# A nanobody against an OB-fold protein from Paracoccaceae

The target, an OB-fold nucleic acid binding domain-containing protein: MKKAILTSLSLAFPGMAFANLTIADLQPETQVTISGIVDRITDEDTFVLRDDSGEVEIYLGPNLVPVAVGSAVTVSGIVDDGLKLEIYAQSLETSEGETFTFQHDYN

The starting nanobody: QVQLQESGGGLVQAGGSLRLSCAASGSNILLYFMGWYRQAPGKQRELVAVILWGSIDYADSVKGRFTISRDNAKNTVYLQMDSLRPEDTAVYYCNAKRIKNRDDEYWGQGTQVTVSS

The target site spans strands carrying Glu29, Tyr59, Ile78, Asp80, Glu86, Tyr88 and Gln90, a loop at Asp81 and Gly82, and a tail from Gln103 to Asn107. Numbering is sequential along each chain, without an antibody scheme. Every structure, gain and loss described here is a computational estimate, not a measurement.

Substitutions are always in the binder. Each mutant is made from the working design, the best so far, and compared with it.

## Contacts across the three CDRs

What does Phe33 to Met do in CDR1? The mutant underperforms badly in silico. Phe33 lies against target His104, Asp105 and Tyr106, whereas the Met mutant cannot be placed reliably. A flexible chain may support this tail poorly.

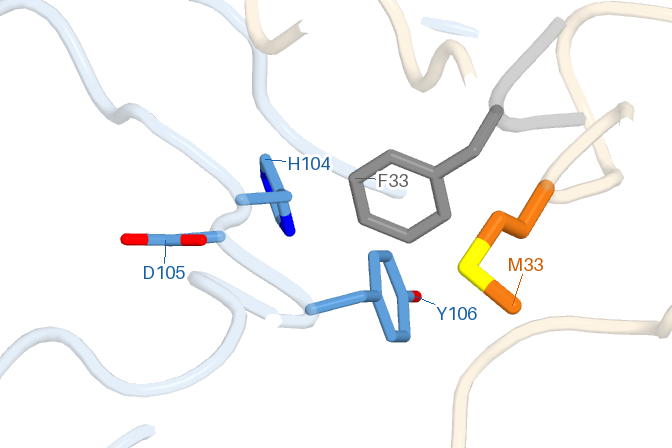
Phe33 to Met beside target His104, Asp105 and Tyr106, with the old side chain gray, the new one orange and target residues blue. In every panel, a dashed line is a polar contact in that particular model; the discussion ignores those that don't recur across predictions.

How does Leu31 to Val fare in CDR1? It comes out ahead in the prediction and is kept. Val still touches target Glu29 and Asp80 but gives up Leu's contacts with Ile78 and Tyr88. The compact side chain may fit more easily, though the contacts alone do not explain the gain.

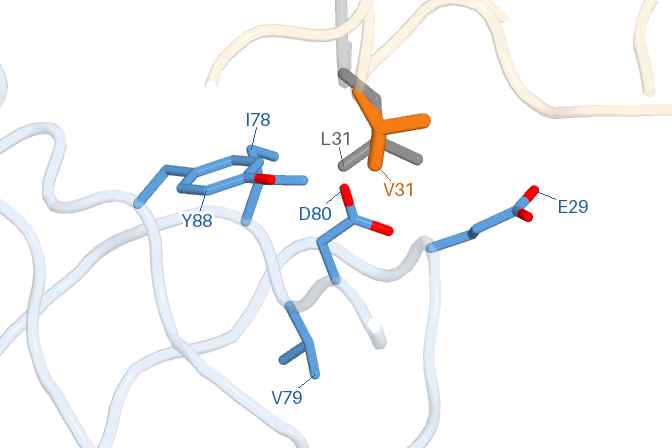
Leu31 to Val, with target Glu29, Ile78, Asp80 and Tyr88.

What about Asn101 to His in CDR3? The modelled interface improves, and His is carried forward. Asn has no stable partner, while His hydrogen-bonds to target Glu86, probably because its ring puts a donor within reach of the carboxylate.

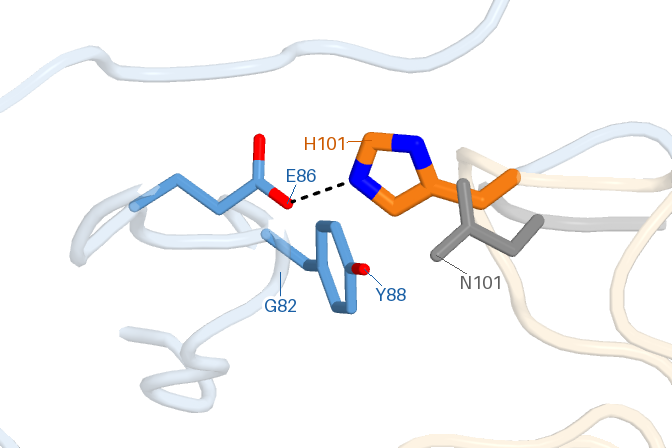
Asn101 to His, with target Gly82, Glu86 and Tyr88.

What happens when Phe33 to Thr in CDR1 joins Leu52 to Ala and Trp53 to Leu in CDR2? The mutant outperforms in silico and becomes the working design. Thr33 retains only target Tyr106, and Ala52 mostly withdraws from His104. Leu53 keeps Trp's contacts with target Ile78, Tyr88, Gln90 and His104 and adds a backbone-to-backbone hydrogen bond with His104. Less bulk may let the chains approach, but this mutant cannot apportion the credit.

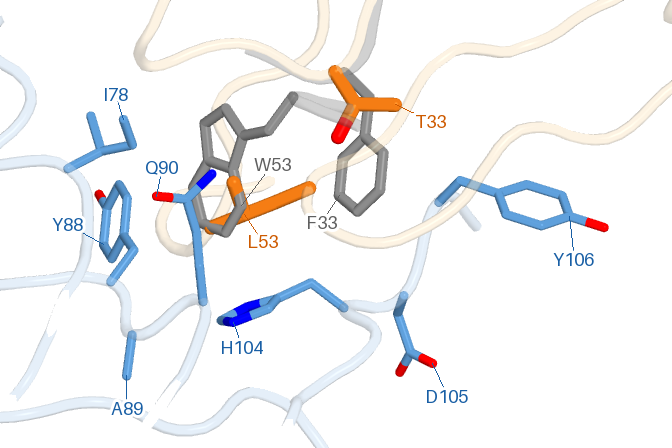
Trp53 to Leu and Phe33 to Thr near target Ile78, Tyr88, His104 and Tyr106, with the old binder laid onto the new pose.

## CDR2 and its surroundings

How does Val31 to Ala fare alongside Gly54 to Ser and Asp57 to Ser in CDR2? The modelled interface deteriorates sharply. Ala31 trades target Glu29 for Tyr88, and Ser54 bonds to the backbone of target Phe102. Ser57 loses Asp's hydrogen bond and packing with target Tyr106, and binder Leu53 loses its backbone bond. Any of these changes could contribute.

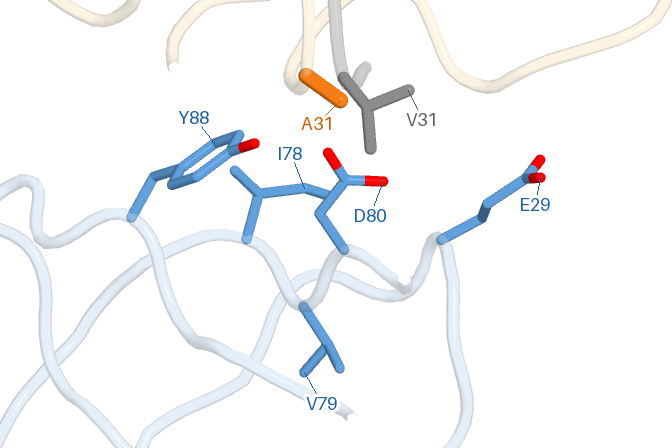
Val31 to Ala, with target Glu29, Asp80 and Tyr88.

What does Gly54 to Asp do alone? It comes out behind in the prediction. Gly only grazes target Phe102 and Gln103. Asp gains a hydrogen bond to target Gln90, but the bonds from binder Leu53 to His104 and binder Asp57 to Tyr106 disappear. A side chain here may shift CDR2 against the tail.

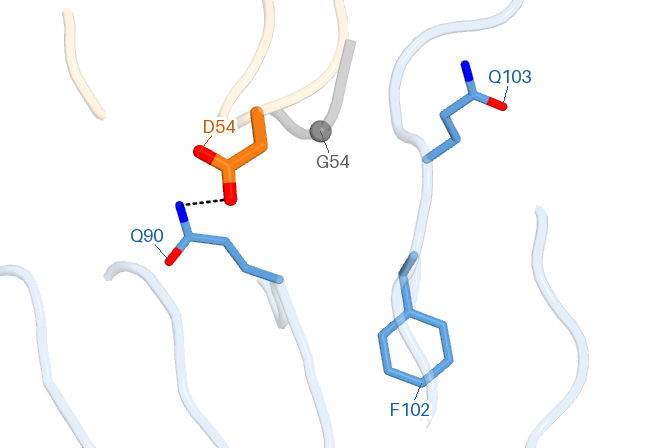
Gly54 to Asp, with target Gln90, Phe102 and Gln103.

What if CDR2 reverts from Leu53 to Trp? The mutant underperforms in silico. Trp keeps target Gln90 and the His104 backbone bond but loses Ile78 and Tyr88. Leu appears to fit this hydrophobic patch better in the present setting.

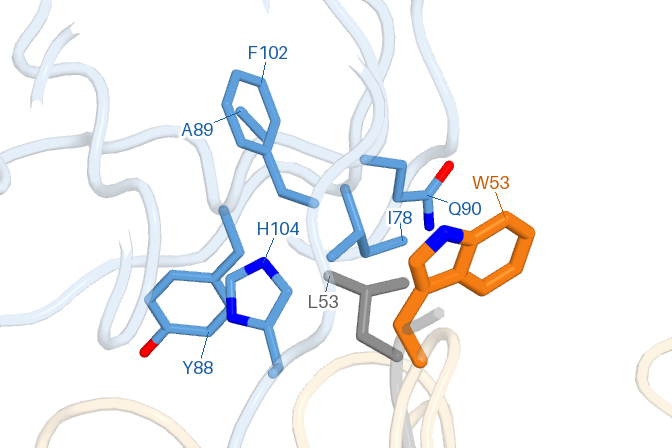
Leu53 to Trp, with target Ile78, Tyr88, Gln90 and His104.

## CDR1 around target Glu29

What follows from Ser27 to Ala? The mutant comes out ahead in the prediction and becomes the working design. Ser's hydrogen bond to target Glu29 goes, as does one from the backbone of binder Asn28. Ala makes no lasting contact, so the contacts leave this gain unexplained.

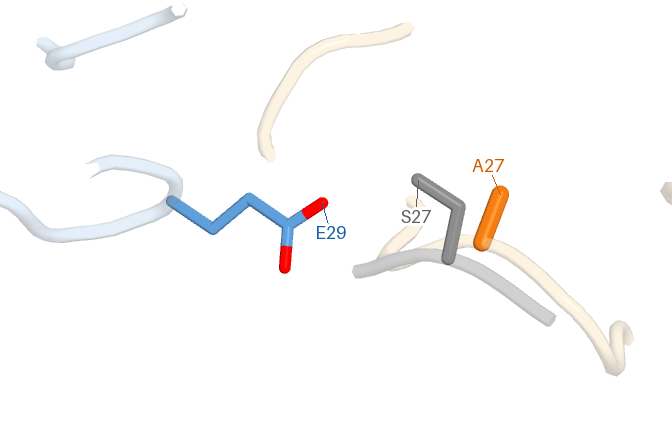
Ser27 to Ala, with target Glu29.

How does Val31 to Lys fare? It underperforms by a wide margin in silico. Lys keeps Val's neighbours, target Glu29 and Asp80, and forms salt bridges with both, while binder Leu53 loses target Ile78. The charge pairing may not repay the cost of fitting a long, charged chain here.

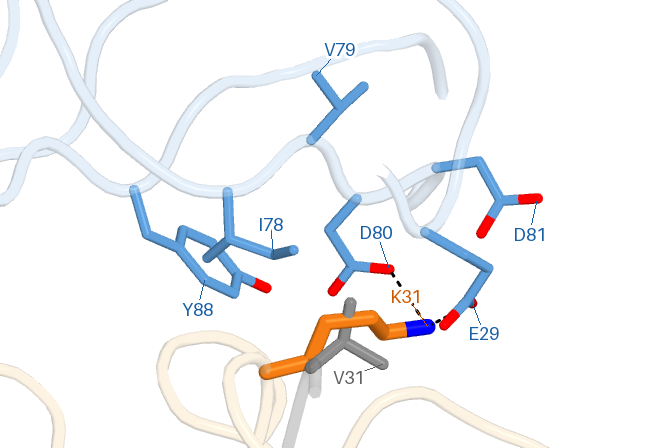
Val31 to Lys, with target Glu29, Ile78 and Asp80.

And Leu30 to Tyr? The modelled interface deteriorates greatly. Leu rests against target Glu29, Thr30 and Ile78, while Tyr keeps only Ile78. The rigid ring probably matches this surface less well.

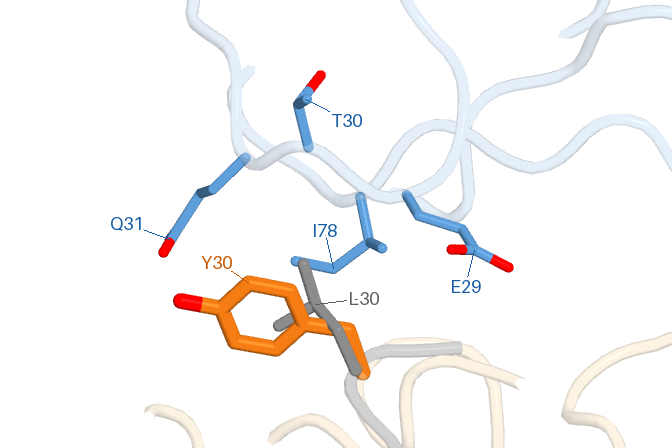
Leu30 to Tyr, with target Glu29, Thr30 and Ile78.

What does Asn28 to Leu do? It comes out behind in the prediction. Both residues touch target Glu29, and Leu adds a hydrogen bond through its backbone. That does not explain the loss, though a nonpolar side chain may be less suited to an acidic neighbour.

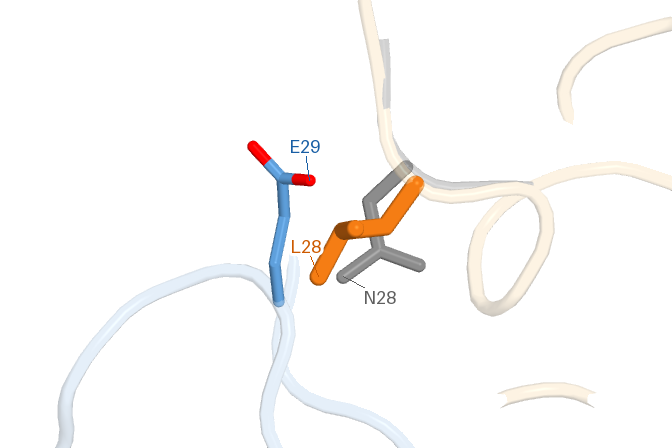
Asn28 to Leu, with target Glu29.

## CDR3 at target Tyr88

How does Ile99 to Val fare? The mutant underperforms in silico. Val retains the contact with target Tyr88 and adds His104, but binder His101 parts from target Gly82. The shorter side chain may seat the loop differently.

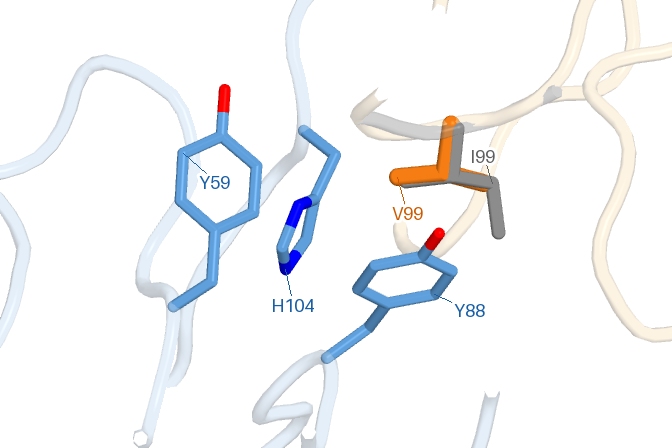
Ile99 to Val, with target Tyr59, Tyr88 and His104.

And Ile99 to Leu? This mutant comes out far behind in the prediction. Where Ile sits against target Tyr88, Leu yields no dependable binding geometry. The two are the same size, so branching next to the backbone, which Ile and Val share, may matter.

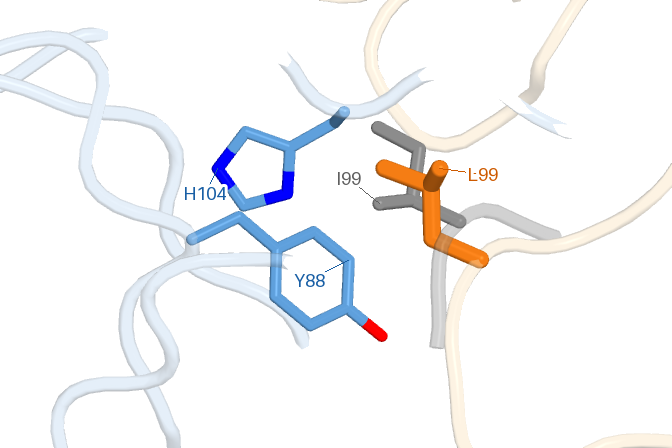
Ile99 to Leu, with target Tyr88 and His104.

## The tail and the neighbouring strands

What comes of Asn28 to Asp in CDR1, Ser55 to Asp in CDR2 and Lys97 to Arg in CDR3? The modelled interface deteriorates severely. Asp28 brings a like charge close to target Glu29, Asp55 touches target Gln103 as Ser does, and Arg97 loses Lys's bond to the target Asn107 backbone. CDR2's bonds to target His104 and Tyr106 also go. Repulsion is a plausible factor, but is not isolated.

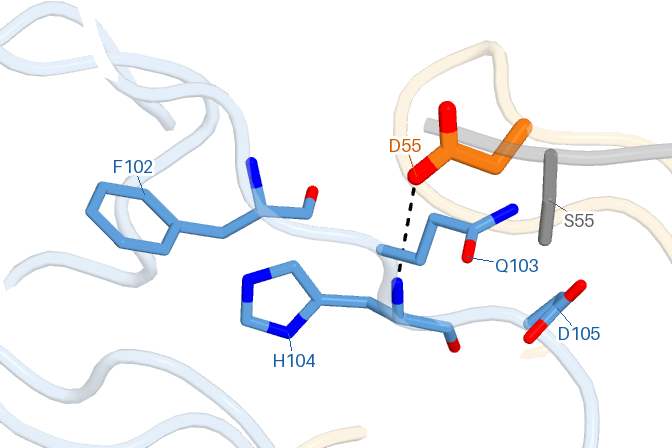
Ser55 to Asp, with target Phe102, Gln103, His104 and Asp105.

What about Leu30 to Asn in CDR1, with Leu53 to Thr and Asp57 to Tyr in CDR2? The mutant underperforms heavily in silico. No trustworthy complex emerges. Both leucines touching target Ile78 become polar, and the hydrogen-bond partner of target Tyr106 is replaced, so several causes are possible.

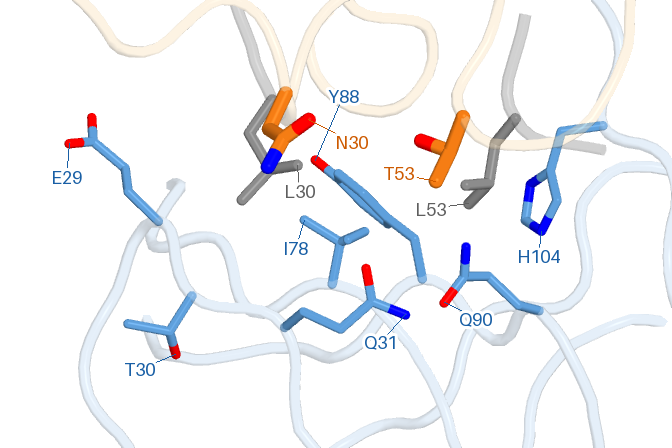
Leu53 to Thr and Leu30 to Asn near target Thr30, Ile78, Tyr88 and His104, with the mutant laid onto the earlier design's pose.

How does Thr33 to Ile fare in CDR1? It comes out far behind in the prediction. Both residues contact target Tyr106. With Ile, binder Arg102 gains a salt bridge to target Asp105, while binder Lys97 loses its bond to Asn107. This hints at a displaced tail without clearly explaining so large a loss.

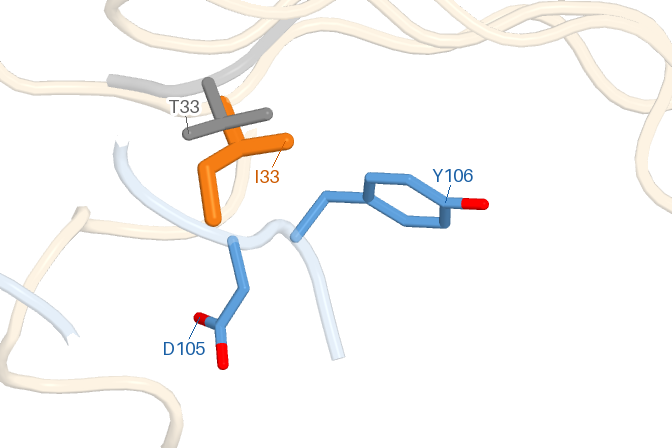
Thr33 to Ile, with target Asp105 and Tyr106.

What if Leu53 to Trp accompanies Lys97 to Ile and His101 to Arg in CDR3? The modelled interface deteriorates sharply. Trp53 reaches target Tyr59 but lacks the His104 backbone bond, and Ile97 cannot replace Lys's bond to target Asn107. Arg101 leaves target Gly82 and Glu86 for Asp80 and Asp81. Trp is unfavourable alone, but the shares of this loss are unknown.

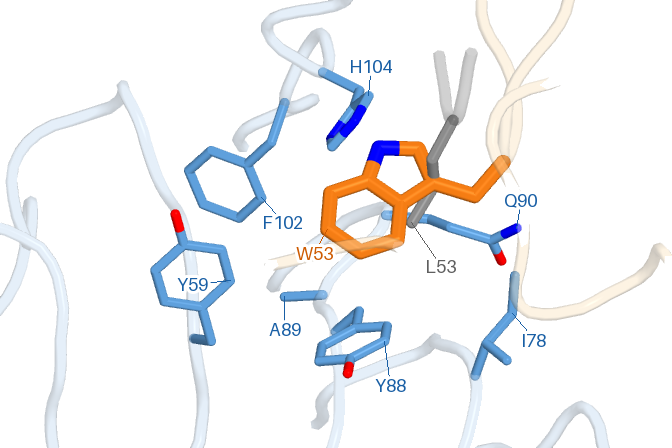
Leu53 to Trp, with target Tyr59, Ile78, Tyr88, Gln90 and His104.

How do Val31 to Leu in CDR1, Ser55 to Ile in CDR2 and Arg102 to Lys in CDR3 fare together? The mutant underperforms greatly in silico. Leu31 adds target Asp81 and Tyr88, Ile55 stays on Gln103, and Lys102 keeps Asn107 while pairing with Asp105. However, binder Arg98 loses its salt bridge to target Asp80, and the bonds from binder Leu53 to His104 and Lys97 to Asn107 vanish. The new contacts apparently do not compensate.

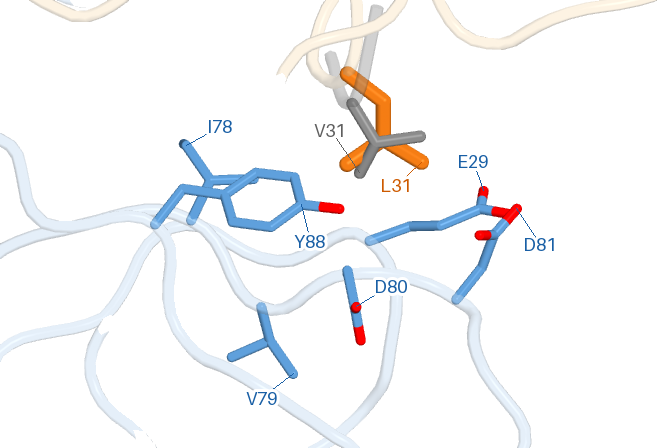
Val31 to Leu, with target Glu29, Asp80, Asp81 and Tyr88.

What results from Val31 to Ile in CDR1, Gly54 to Ser in CDR2 and Ile99 to Leu in CDR3? The mutant comes out far behind in the prediction. It has no reliable placement from which to read contacts. Leu99 has this effect alone, so the other substitutions cannot be judged.

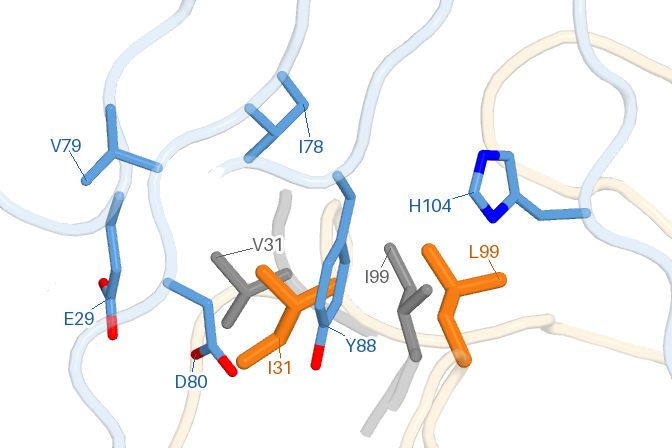
Val31 to Ile and Ile99 to Leu, with target Glu29, Asp80, Tyr88 and His104.

## What the target asks of a binder

The best design carries Ser27 to Ala, Leu31 to Val, Phe33 to Thr, Leu52 to Ala, Trp53 to Leu and Asn101 to His. It far outperforms the start in silico, and its interface is predicted with confidence.

Its sequence: QVQLQESGGGLVQAGGSLRLSCAASGANILVYTMGWYRQAPGKQRELVAVIALGSIDYADSVKGRFTISRDNAKNTVYLQMDSLRPEDTAVYYCNAKRIKHRDDEYWGQGTQVTVSS

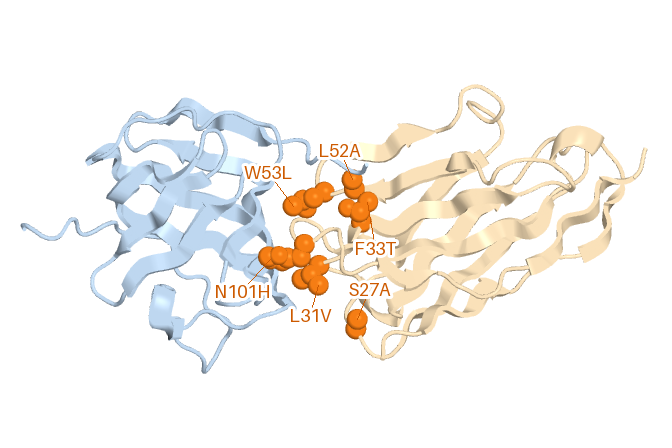
The final complex, with the target pale blue, the binder pale orange and side chains that differ from the start as orange spheres.

The predictions favor branched aliphatic side chains on the strands: binder Leu30 and Leu53 against target Ile78, Leu53 and Ile99 against target Tyr88, and compact Val31 beside target Glu29 and Asp80. They prefer Ala to Ser at binder position 27, and Asn to Leu at 28.

The favored CDR3 complements the target's acids. Binder Arg98 pairs with Asp80 and Asp81, Lys100 pairs with Glu57 and Glu86, and His101 hydrogen-bonds to Glu86. Arg98 and Lys100 are never varied, so their importance is inferred from contacts.

Along the tail, the favored design sets binder Thr33, Val50 and Asp57 against target Tyr106, with small Ala52 and Gly54 flanking Leu53's backbone bond to target His104. Binder Lys97 and Arg102 hold the backbone of target Asn107.

The predictions disfavor aromatic rings at binder positions 30 and 53, Lys at 31, Met or Ile at 33, Asp at 54, and Val or Leu at 99. An extra hydrogen bond or salt bridge is no assurance of a better modelled interface, especially when existing packing or bonds to the tail are lost.